# Mutating an antibody Fv against GlmS

The starting design is an antibody Fv that settles into no reliable position on its target, glutamine--fructose-6-phosphate aminotransferase (GlmS) from Sulfurisphaera tokodaii. All structures and binding effects here are predicted by computation, not measured.

Target sequence, possibly a single domain: VIEEIKNAERVIVIGAGTSYHAGLYFSIELNRLGINSLPVIASEYYNVRSKKGDLVFAISQSGETIDVLQGIRMMRNSGAKIISLTNVIESAIARESDYKIYMRAGPEIGVAATKTFTTQLASILFILSVLKKENLKKMEK

Starting design: VH: QLQLQESGPGLVKPSETLTLTCTVSGGSISSYTYYWVWIRQPPGKGLEWIGHIYYRGRTNYNPSLKSRVTVSVDTSKNQFSLKLNSVAATDTALYYCARTDFGDSGVAFDIWGQGTLVTVSS VL: QSALTQPASVSGSPGQSITISCTGTSSDVGSLNNVSWYQQHPGKAPELMIYKVSNRPSGVSDRFSGSKSGNTASLTISGLQAEDEADYYCSSYAGHKTWVFGGGTKLTVL

Predicted starting complex, target first:
């Protein structure tokens, strides 16, 4: 997963609602690390032209977010690879992803999903911390 | 709490245009997550989805009504509207506005207006 | 005509469990986990009871549960009570930005 992020021509981060805001933070931090990134509101996925070499980072706690699912289908059809960050194995979004990252499981909450946002952000911070460590070490490769 | 309120005429003559407005209060219509929905229910019959709109203007409509329906949004008034052209007696129904969440919080019509009865009669 | 098939009516006695079915296709109910259920008392707006197949919103009794098998979703009401007498509708997002309702089921409590 980390190697795919490092090797992507552009990291497109797609999410809806609070997942979009987590993705926006991720995209901002990726750009600060020199990784080209574009945050996308899931309901506006149709405005994004993807291509081969793009990596799509799809954030959906349930793995069933309709606008995210439709967005990754369109972008995969244009040649992008898909990484999903979800809490549900065998969800539609997970099944249609090339790589899958699962958050620690908690019950889905239909209203004010503060716990879900916190776990999304924790997962993002962990990924960023690994990328920062590799950047500092300037590892052989 | 977010609330939805339908408004418009209760009586419309055949062949005229029905115009209804839904006012959103207690929250903003400008949302990256929510779609704003029109649903109707003829007396004694079931629910029929009419269409929905994203606050930036993108719409989708029930194919059986698509030729006659227009849904629009006015974000400055926190409102969205339904126009149904060339109405007939079969368009007599309770008309509801509703909200649906296409994001992670749920995919369902979680907030409904009270409904407004529209009768099509000469 | 609705795209989702429900029985026109079901009945049960107080304390029993009943199940209302909602049958769609492999392209909506079968492949998607976006089935929701609504309760409608006479003269009232519908109320969301179940979303995403089996989730209850806050404030909905745990007597209401949802499930899915193949192309059929089910709403189960345990411990049937008089106030459960209402019309029940299923709904699904059916792809291509369309939304469909079942024809509705009238529940009678005997």
């Amino acid at each position: 997963v980390i190697e795919e992020i490092k090797n992507a021509e552009r990291v497109i981060v797609i999410g809806a609602g609070t997942s979009y805001h987590a993705g926006l933070y991720f995209s901002i931090e990726l750009n600060r690390l020199g990784i080209n990134s574009l945050p996308v509101i899931a309901s506006e996925y149709y405005n994004v032209r993807s291509k081969k070499g793009d990596l799509v980072f799809a954030i959906s706690q349930s793995g069933e977010t309709i606008d995210v699912l439709q967005g990754i289908r369109m972008m995969r059809n244009s040649g992008a690879k898909i990484i999903s960050l979800t809490n549900v194995i065998e969800s539609a979004i997970a099944r249609e992803s090339d790589y899958k990252i699962y958050m620690r499981a908690g019950p889905e909450i239909g209203v004010a999903a503060t716990k879900t946002f916190t776990t999304q952000l924790a997962s993002i911070l962990f990924i960023l911390s690994v990328l920062k460590k590799e950047n500092l070490k300037k590892m052989e490769k | 709490q977010l609330q939805l309120q339908e408004s418009g005429p209760g009586l419309v003559k055949p062949s005229e245009t029905l115009t209804l407005t839904c006012t959103v209060s207690g929250g903003s219509i400008s949302s990256y997550t929510y779609y704003w929905v029109w649903i109707r229910q003829p007396p004694g019959k079931g629910l029929e989805w009419i269409g929905h709109i994203y606050y930036r203007g993108r719409t989708n409509y029930n194919p059986s009504l698509k030729s006659r329906v227009t849904v629009s949004v006015d974000t400055s008034k926190n409102q969205f509207s339904l126009k149904l052209n060339s109405v007939a007696a079969t368009d007599t129904a309770l008309y509801y506005c509703a909200r649906t969440d296409f994001g992670d919080s749920g995919v369902a019509f979680d907030i409904w207006g009270q409904g407004t009865l529209v009768t099509v009669s000469s | 005509q609705s795209a989702l098939t429900q029985p026109a009516s079901v009945s049960g006695s107080p304390g029993q469990s009943i199940t209302i079915s909602c049958t769609g296709t492999s392209s909506d109910v079968g492949s998607l986990n976006n089935v929701s259920w609504y309760q409608q008392h006479p003269g009232k707006a519908p109320e969301l009871m179940i979303y995403k197949v089996s989730n209850r919103p806050s404030g909905v009794s745990d007597r209401f549960s949802g499930s899915k098998s193949g192309n059929t979703a089910s709403l189960t009401i345990s411990g049937l009570q008089a106030e459960d007498e209402a019309d029940y509708y299923c709904s699904s997002y059916a792809g291509h930005k369309t939304w469909v309702f079942g024809g509705g089921t009238k529940l009678t409590v005997l």

Binder residues are marked VH or VL and numbered sequentially along each chain; unmarked residues are the target's. Each candidate is made from and compared with the best design so far, and mutations carry forward only where stated.

## VL Leu32Tyr

Problem: VL Leu32, in CDR-L1, has no dependable contacts to begin with. Does VL Leu32Tyr make the binder less sticky toward the target?

Solution: No, it is predicted to be far stickier, and the mutation is kept. The tyrosine rests against Leu69, Arg73 and Ala92 and hydrogen-bonds to Arg73. Its broad ring and polar tip probably anchor the loop on this helical patch.

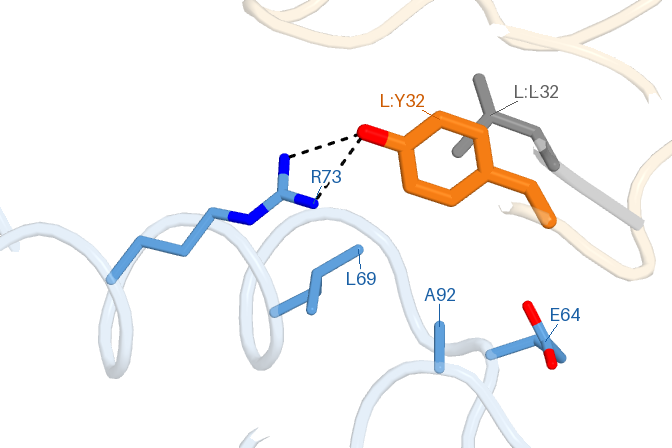
VL Leu32Tyr, with the old side chain gray, the new one orange, and target residues Glu64, Leu69, Arg73 and Ala92 blue. Each close-up shows one of several predicted models, with close polar atoms joined by dashes; a bond that most other predictions lack is treated as absent in the text.

## VL Asn33Asp

Problem: VL Asn33, in CDR-L1, lies against Glu64 and hydrogen-bonds to it through backbone and side chain. Might VL Asn33Asp bind more poorly?

Solution: Yes, far poorer binding is expected, with no settled pose. A negative charge beside Glu64 likely turns attraction into repulsion.

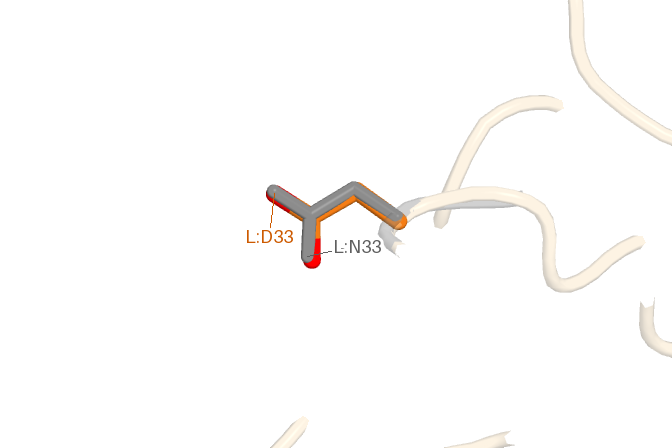
VL Asn33Asp, with the old binder overlaid on the new pose and no target residue close enough to draw.

## VL Lys97Phe

Problem: VL Lys97, in CDR-L3, forms a salt bridge with Asp67 and leans on Gln70. If we swap in VL Lys97Phe, does the binder hold on any differently?

Solution: Yes, its predicted hold is much weaker. The ring meets Ile66 and Gln70 but cannot replace the salt bridge. Although some VH contacts appear, VH Phe102 loses its backbone bond with Asp67, and VL Tyr32 loses its Leu69 packing and Arg73 hydrogen bond. Asp67 seems to need a polar partner here.

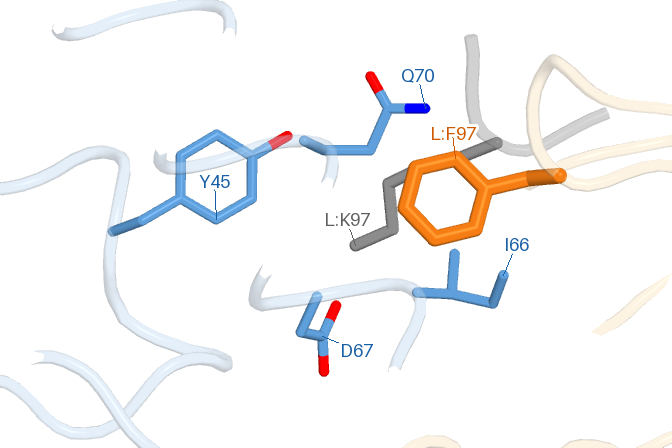
VL Lys97Phe beside Tyr45, Ile66, Asp67 and Gln70.

## VH Tyr54Phe

Problem: VH Tyr54, in CDR-H2, packs against and hydrogen-bonds to Ser43 and Glu44. Does VH Tyr54Phe retain, exceed or fall short of the binding of the best design so far?

Solution: It is predicted to fall far short, and its placement becomes uncertain. Only the hydroxyl is removed, so its hydrogen bonds to this target loop appear important.

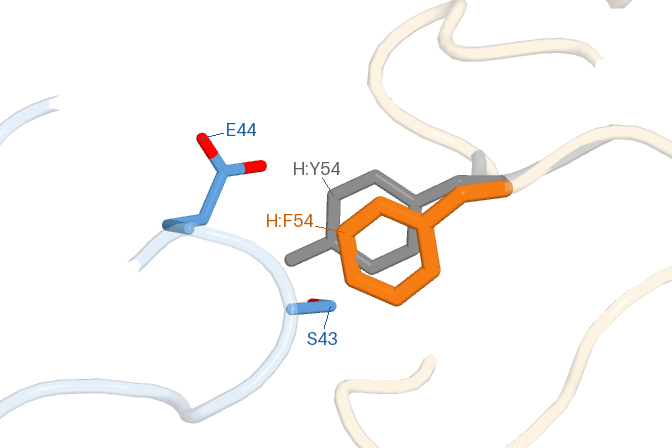
VH Tyr54Phe near Ser43 and Glu44, with the old binder overlaid on the new pose.

## VL Tyr93Gly

Problem: VL Tyr93, in CDR-L3, sits against Ile66 and hydrogen-bonds to Gln70. Is the binder less sticky with VL Tyr93Gly?

Solution: Yes, it is computed to be far less sticky, with no reliable pose. Glycine can supply neither interaction and may also loosen the loop.

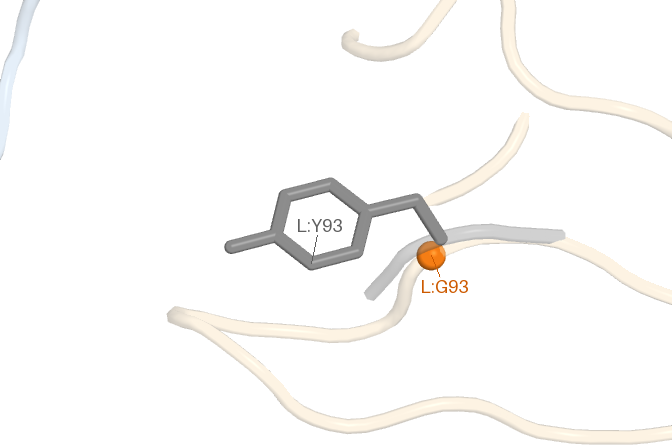
VL Tyr93Gly, with the old binder overlaid on the new pose and no target residue within drawing range.

## VL His96Ser/Lys97Tyr

Problem: In CDR-L3, VL His96 grazes Gln70, while VL Lys97 pairs with Asp67 and rests on Gln70. Might VL His96Ser/Lys97Tyr bind more poorly?

Solution: No, better binding is expected, and both mutations are kept. VL Ser96 only brushes Gln70 and Arg73. VL Tyr97 packs against Ile66 and Gln70, as phenylalanine does, but also hydrogen-bonds to Asp67. Combining a ring with a polar tip plausibly helps, though neither mutation is tested alone.

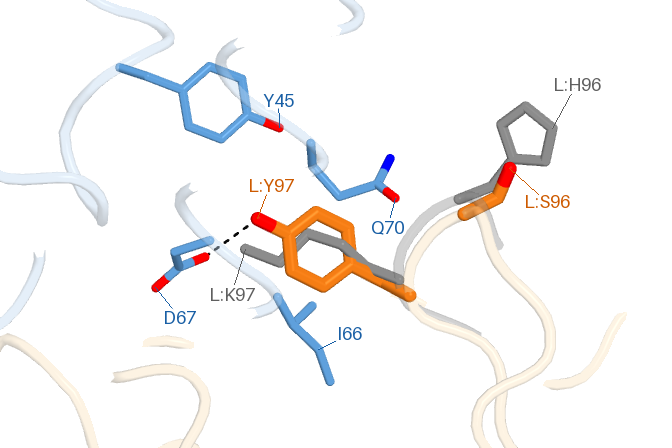
VL His96Ser/Lys97Tyr beside Tyr45, Ile66, Asp67 and Gln70.

## VL Asn34Met

Problem: VL Asn34, in CDR-L1, scarcely reaches Glu64 and Ile66. If we swap in VL Asn34Met, does the hold change?

Solution: Not really; the predicted hold is about the same, so asparagine stays. Methionine packs against both residues, but the cost of ordering its flexible side chain may cancel the gain.

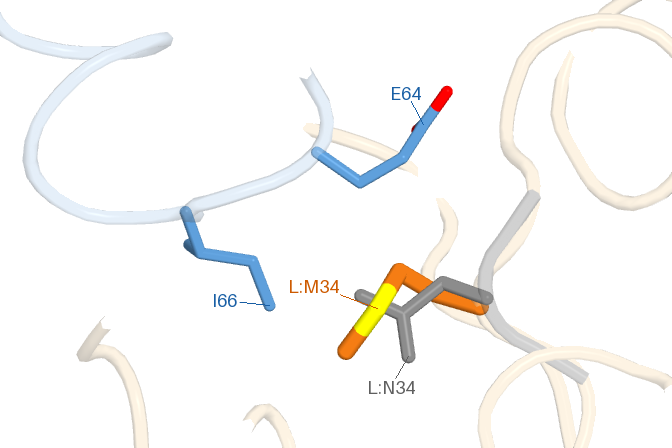
VL Asn34Met beside Glu64 and Ile66.

## VH Arg56Tyr

Problem: VH Arg56, in CDR-H2, lies along Glu44 and forms a salt bridge with it. Does VH Arg56Tyr match, exceed or fall short of the best design so far?

Solution: Its modelled binding falls short. Tyrosine still contacts Glu44, but the charge pairing is gone, which is the likely cost. Elsewhere, VL Asn34 gains a hydrogen bond to the Glu64 backbone and VL Trp99 comes off Ile66.

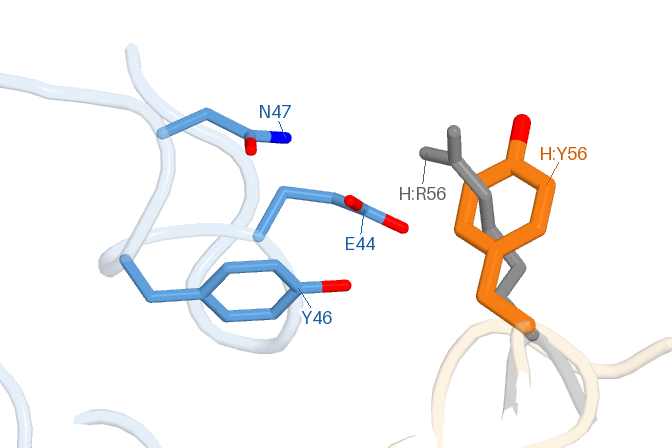
VH Arg56Tyr beside Glu44, Tyr46 and Asn47.

## VH Asp104Met/VL Ser96His

Problem: VH Asp104, in CDR-H3, hydrogen-bonds to Ser19 and Thr65, while VL Ser96 skims Gln70 and Arg73. Does VH Asp104Met/VL Ser96His make the binder less sticky?

Solution: Yes, far less sticky by prediction, with no clear pose. Methionine is a poor partner for those target hydroxyls, which may explain the drop, although the histidine could contribute.

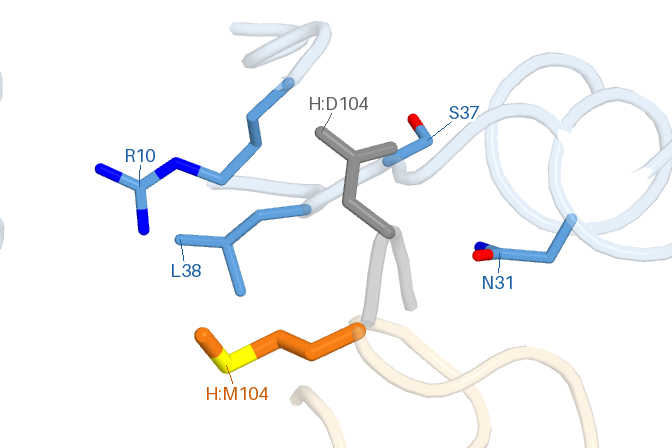
VH Asp104Met near Arg10, Asn31, Ser37 and Leu38, with the old binder overlaid on the new pose.

## VH Arg58Gln/VL Ser96His

Problem: VH Arg58, in CDR-H2, lies against Tyr46 and hydrogen-bonds to it and to the Ser43 backbone. VL Ser96 lightly contacts Gln70 and Arg73. Might VH Arg58Gln/VL Ser96His bind more poorly?

Solution: Yes, much poorer binding is expected, and the binder finds no dependable position. Glutamine may be too short to span arginine's partners, but again the histidine's share cannot be separated.

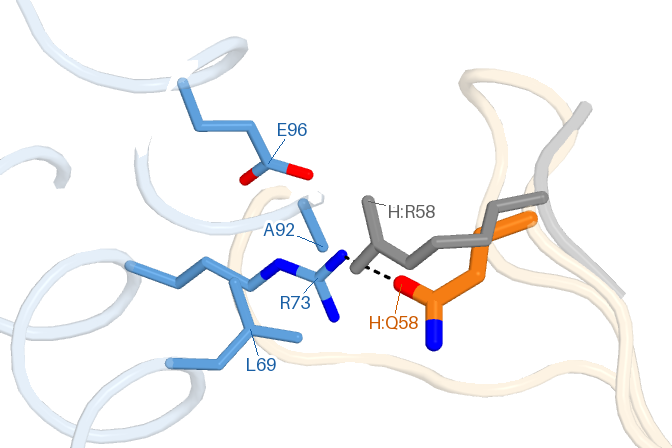
VH Arg58Gln near Leu69, Arg73, Ala92 and Glu96, with the old binder overlaid on the new pose.

## VH Gly103Leu

Problem: VH Gly103, in CDR-H3, just grazes Ala16 and Thr65. If we swap in VH Gly103Leu, does the binder hold on differently?

Solution: Yes, it is predicted to lose much of its hold, along with any definite pose. Such light contacts do not explain this; leucine may lack room, or the loop may need glycine's backbone freedom.

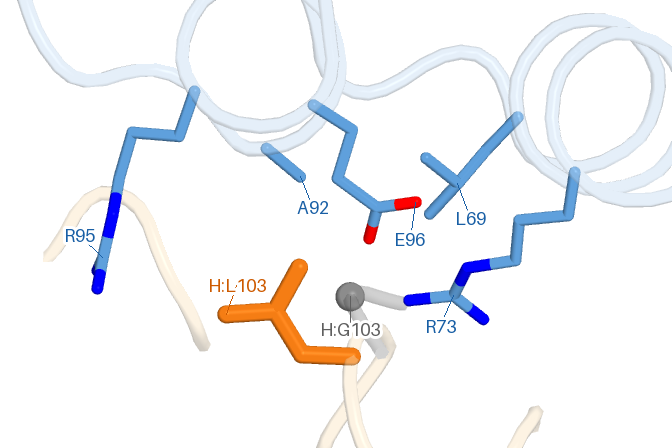
VH Gly103Leu near Leu69, Arg73, Ala92, Arg95 and Glu96, with the old binder overlaid on the new pose.

## VH Phe102Tyr/VL Asn34Leu

Problem: VH Phe102, in CDR-H3, rests on Ile66 and hydrogen-bonds with Asp67, backbone to backbone. VL Asn34 brushes Glu64 and Ile66. Does VH Phe102Tyr/VL Asn34Leu retain, exceed or fall short of the binding of the best design so far?

Solution: It is predicted to exceed it, and both mutations are kept. VH Tyr102 preserves the old contacts, VL Leu34 packs against Glu64 and Ile66, and VL Tyr97 gains a hydrogen bond to Tyr45. Snugger packing may help, but VL Met34 reaches the same residues without benefit, and neither mutation can be credited alone.

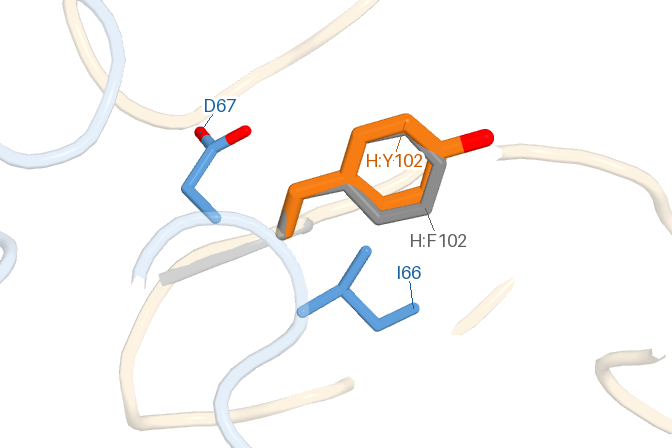
VH Phe102Tyr beside Ile66 and Asp67.

## VL Tyr97Thr/Trp99Met

Problem: In CDR-L3, VL Tyr97 hydrogen-bonds to Tyr45 and Asp67 and packs against Tyr45, Ile66 and Gln70. VL Trp99 leans on Ile66. Is the binder less sticky with VL Tyr97Thr/Trp99Met?

Solution: Yes, it is modelled as less sticky. Threonine only hydrogen-bonds to Gln70, and methionine makes no lasting contact. The backbone bond of VH Tyr102 shifts from Asp67 to Ile66. New packing by VH Tyr54 on Tyr46 and VH Val107 on Ile66 apparently cannot replace the lost rings and Asp67 bonds.

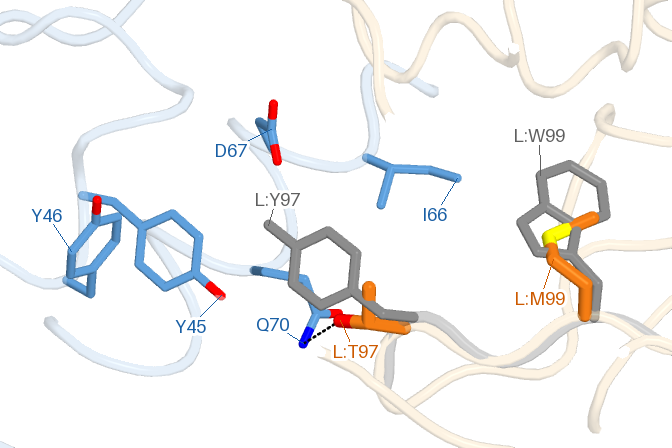
VL Tyr97Thr/Trp99Met beside Tyr45, Tyr46, Ile66, Asp67 and Gln70.

## VH Tyr54Asn

Problem: VH Tyr54 still engages Ser43 and Glu44 through packing and hydrogen bonds. Might VH Tyr54Asn bind more poorly?

Solution: Yes, poorer binding is expected. Asparagine has no consistent contact with the target. VH Tyr55 picks up a hydrogen bond to Glu44, but VH Arg58 lets go of Ser43, VH Tyr35 loses its packing on Asp67, and VH Asp104 trades Thr65 for the Ser19 backbone. Together with the phenylalanine candidate, this suggests the position needs both reach and a polar tip.

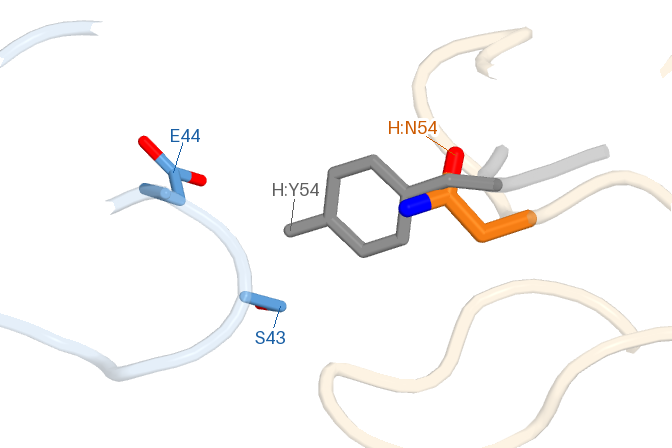
VH Tyr54Asn beside Ser43 and Glu44.

## What does this target want from a binder?

The best design overall carries VH Phe102Tyr and VL Leu32Tyr/Asn34Leu/His96Ser/Lys97Tyr. It is predicted to bind far better than the start, with a confidently modelled interface.

Final design: VH: QLQLQESGPGLVKPSETLTLTCTVSGGSISSYTYYWVWIRQPPGKGLEWIGHIYYRGRTNYNPSLKSRVTVSVDTSKNQFSLKLNSVAATDTALYYCARTDYGDSGVAFDIWGQGTLVTVSS VL: QSALTQPASVSGSPGQSITISCTGTSSDVGSYNLVSWYQQHPGKAPELMIYKVSNRPSGVSDRFSGSKSGNTASLTISGLQAEDEADYYCSSYAGSYTWVFGGGTKLTVL

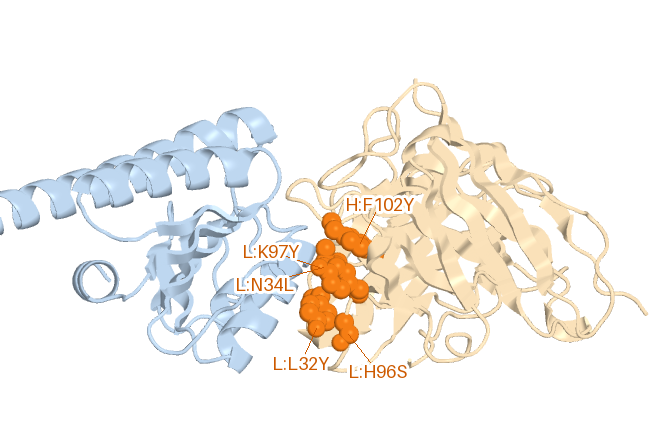
The final complex, with the target pale blue, the binder pale orange and side chains that differ from the start as orange spheres.

The predictions favor surrounding Ile66 with hydrophobic side chains while satisfying its polar neighbors. VH Tyr102, VL Tyr93, VL Tyr97, VL Trp99 and VL Leu34 supply the packing. Hydroxyl-bearing rings at VL 97 and VH 35 meet Asp67, and VL Tyr93 meets Gln70. Another tyrosine, at VL 32, suits the patch around Leu69 and Arg73.

Along Ser43 to Tyr46, they favor long side chains with polar ends: VH Tyr54, VH Arg56 opposite Glu44, and probably VH Arg58, which also forms a salt bridge with Asp67 in the final design. A hydrogen-bond acceptor at VH 104 seems to suit Ser19 and Thr65.

They disfavor a negative charge at VL 33 beside Glu64, bulk in place of VH Gly103, rings without hydroxyls at VH 54 or VL 97, and short replacements for the interface tyrosines.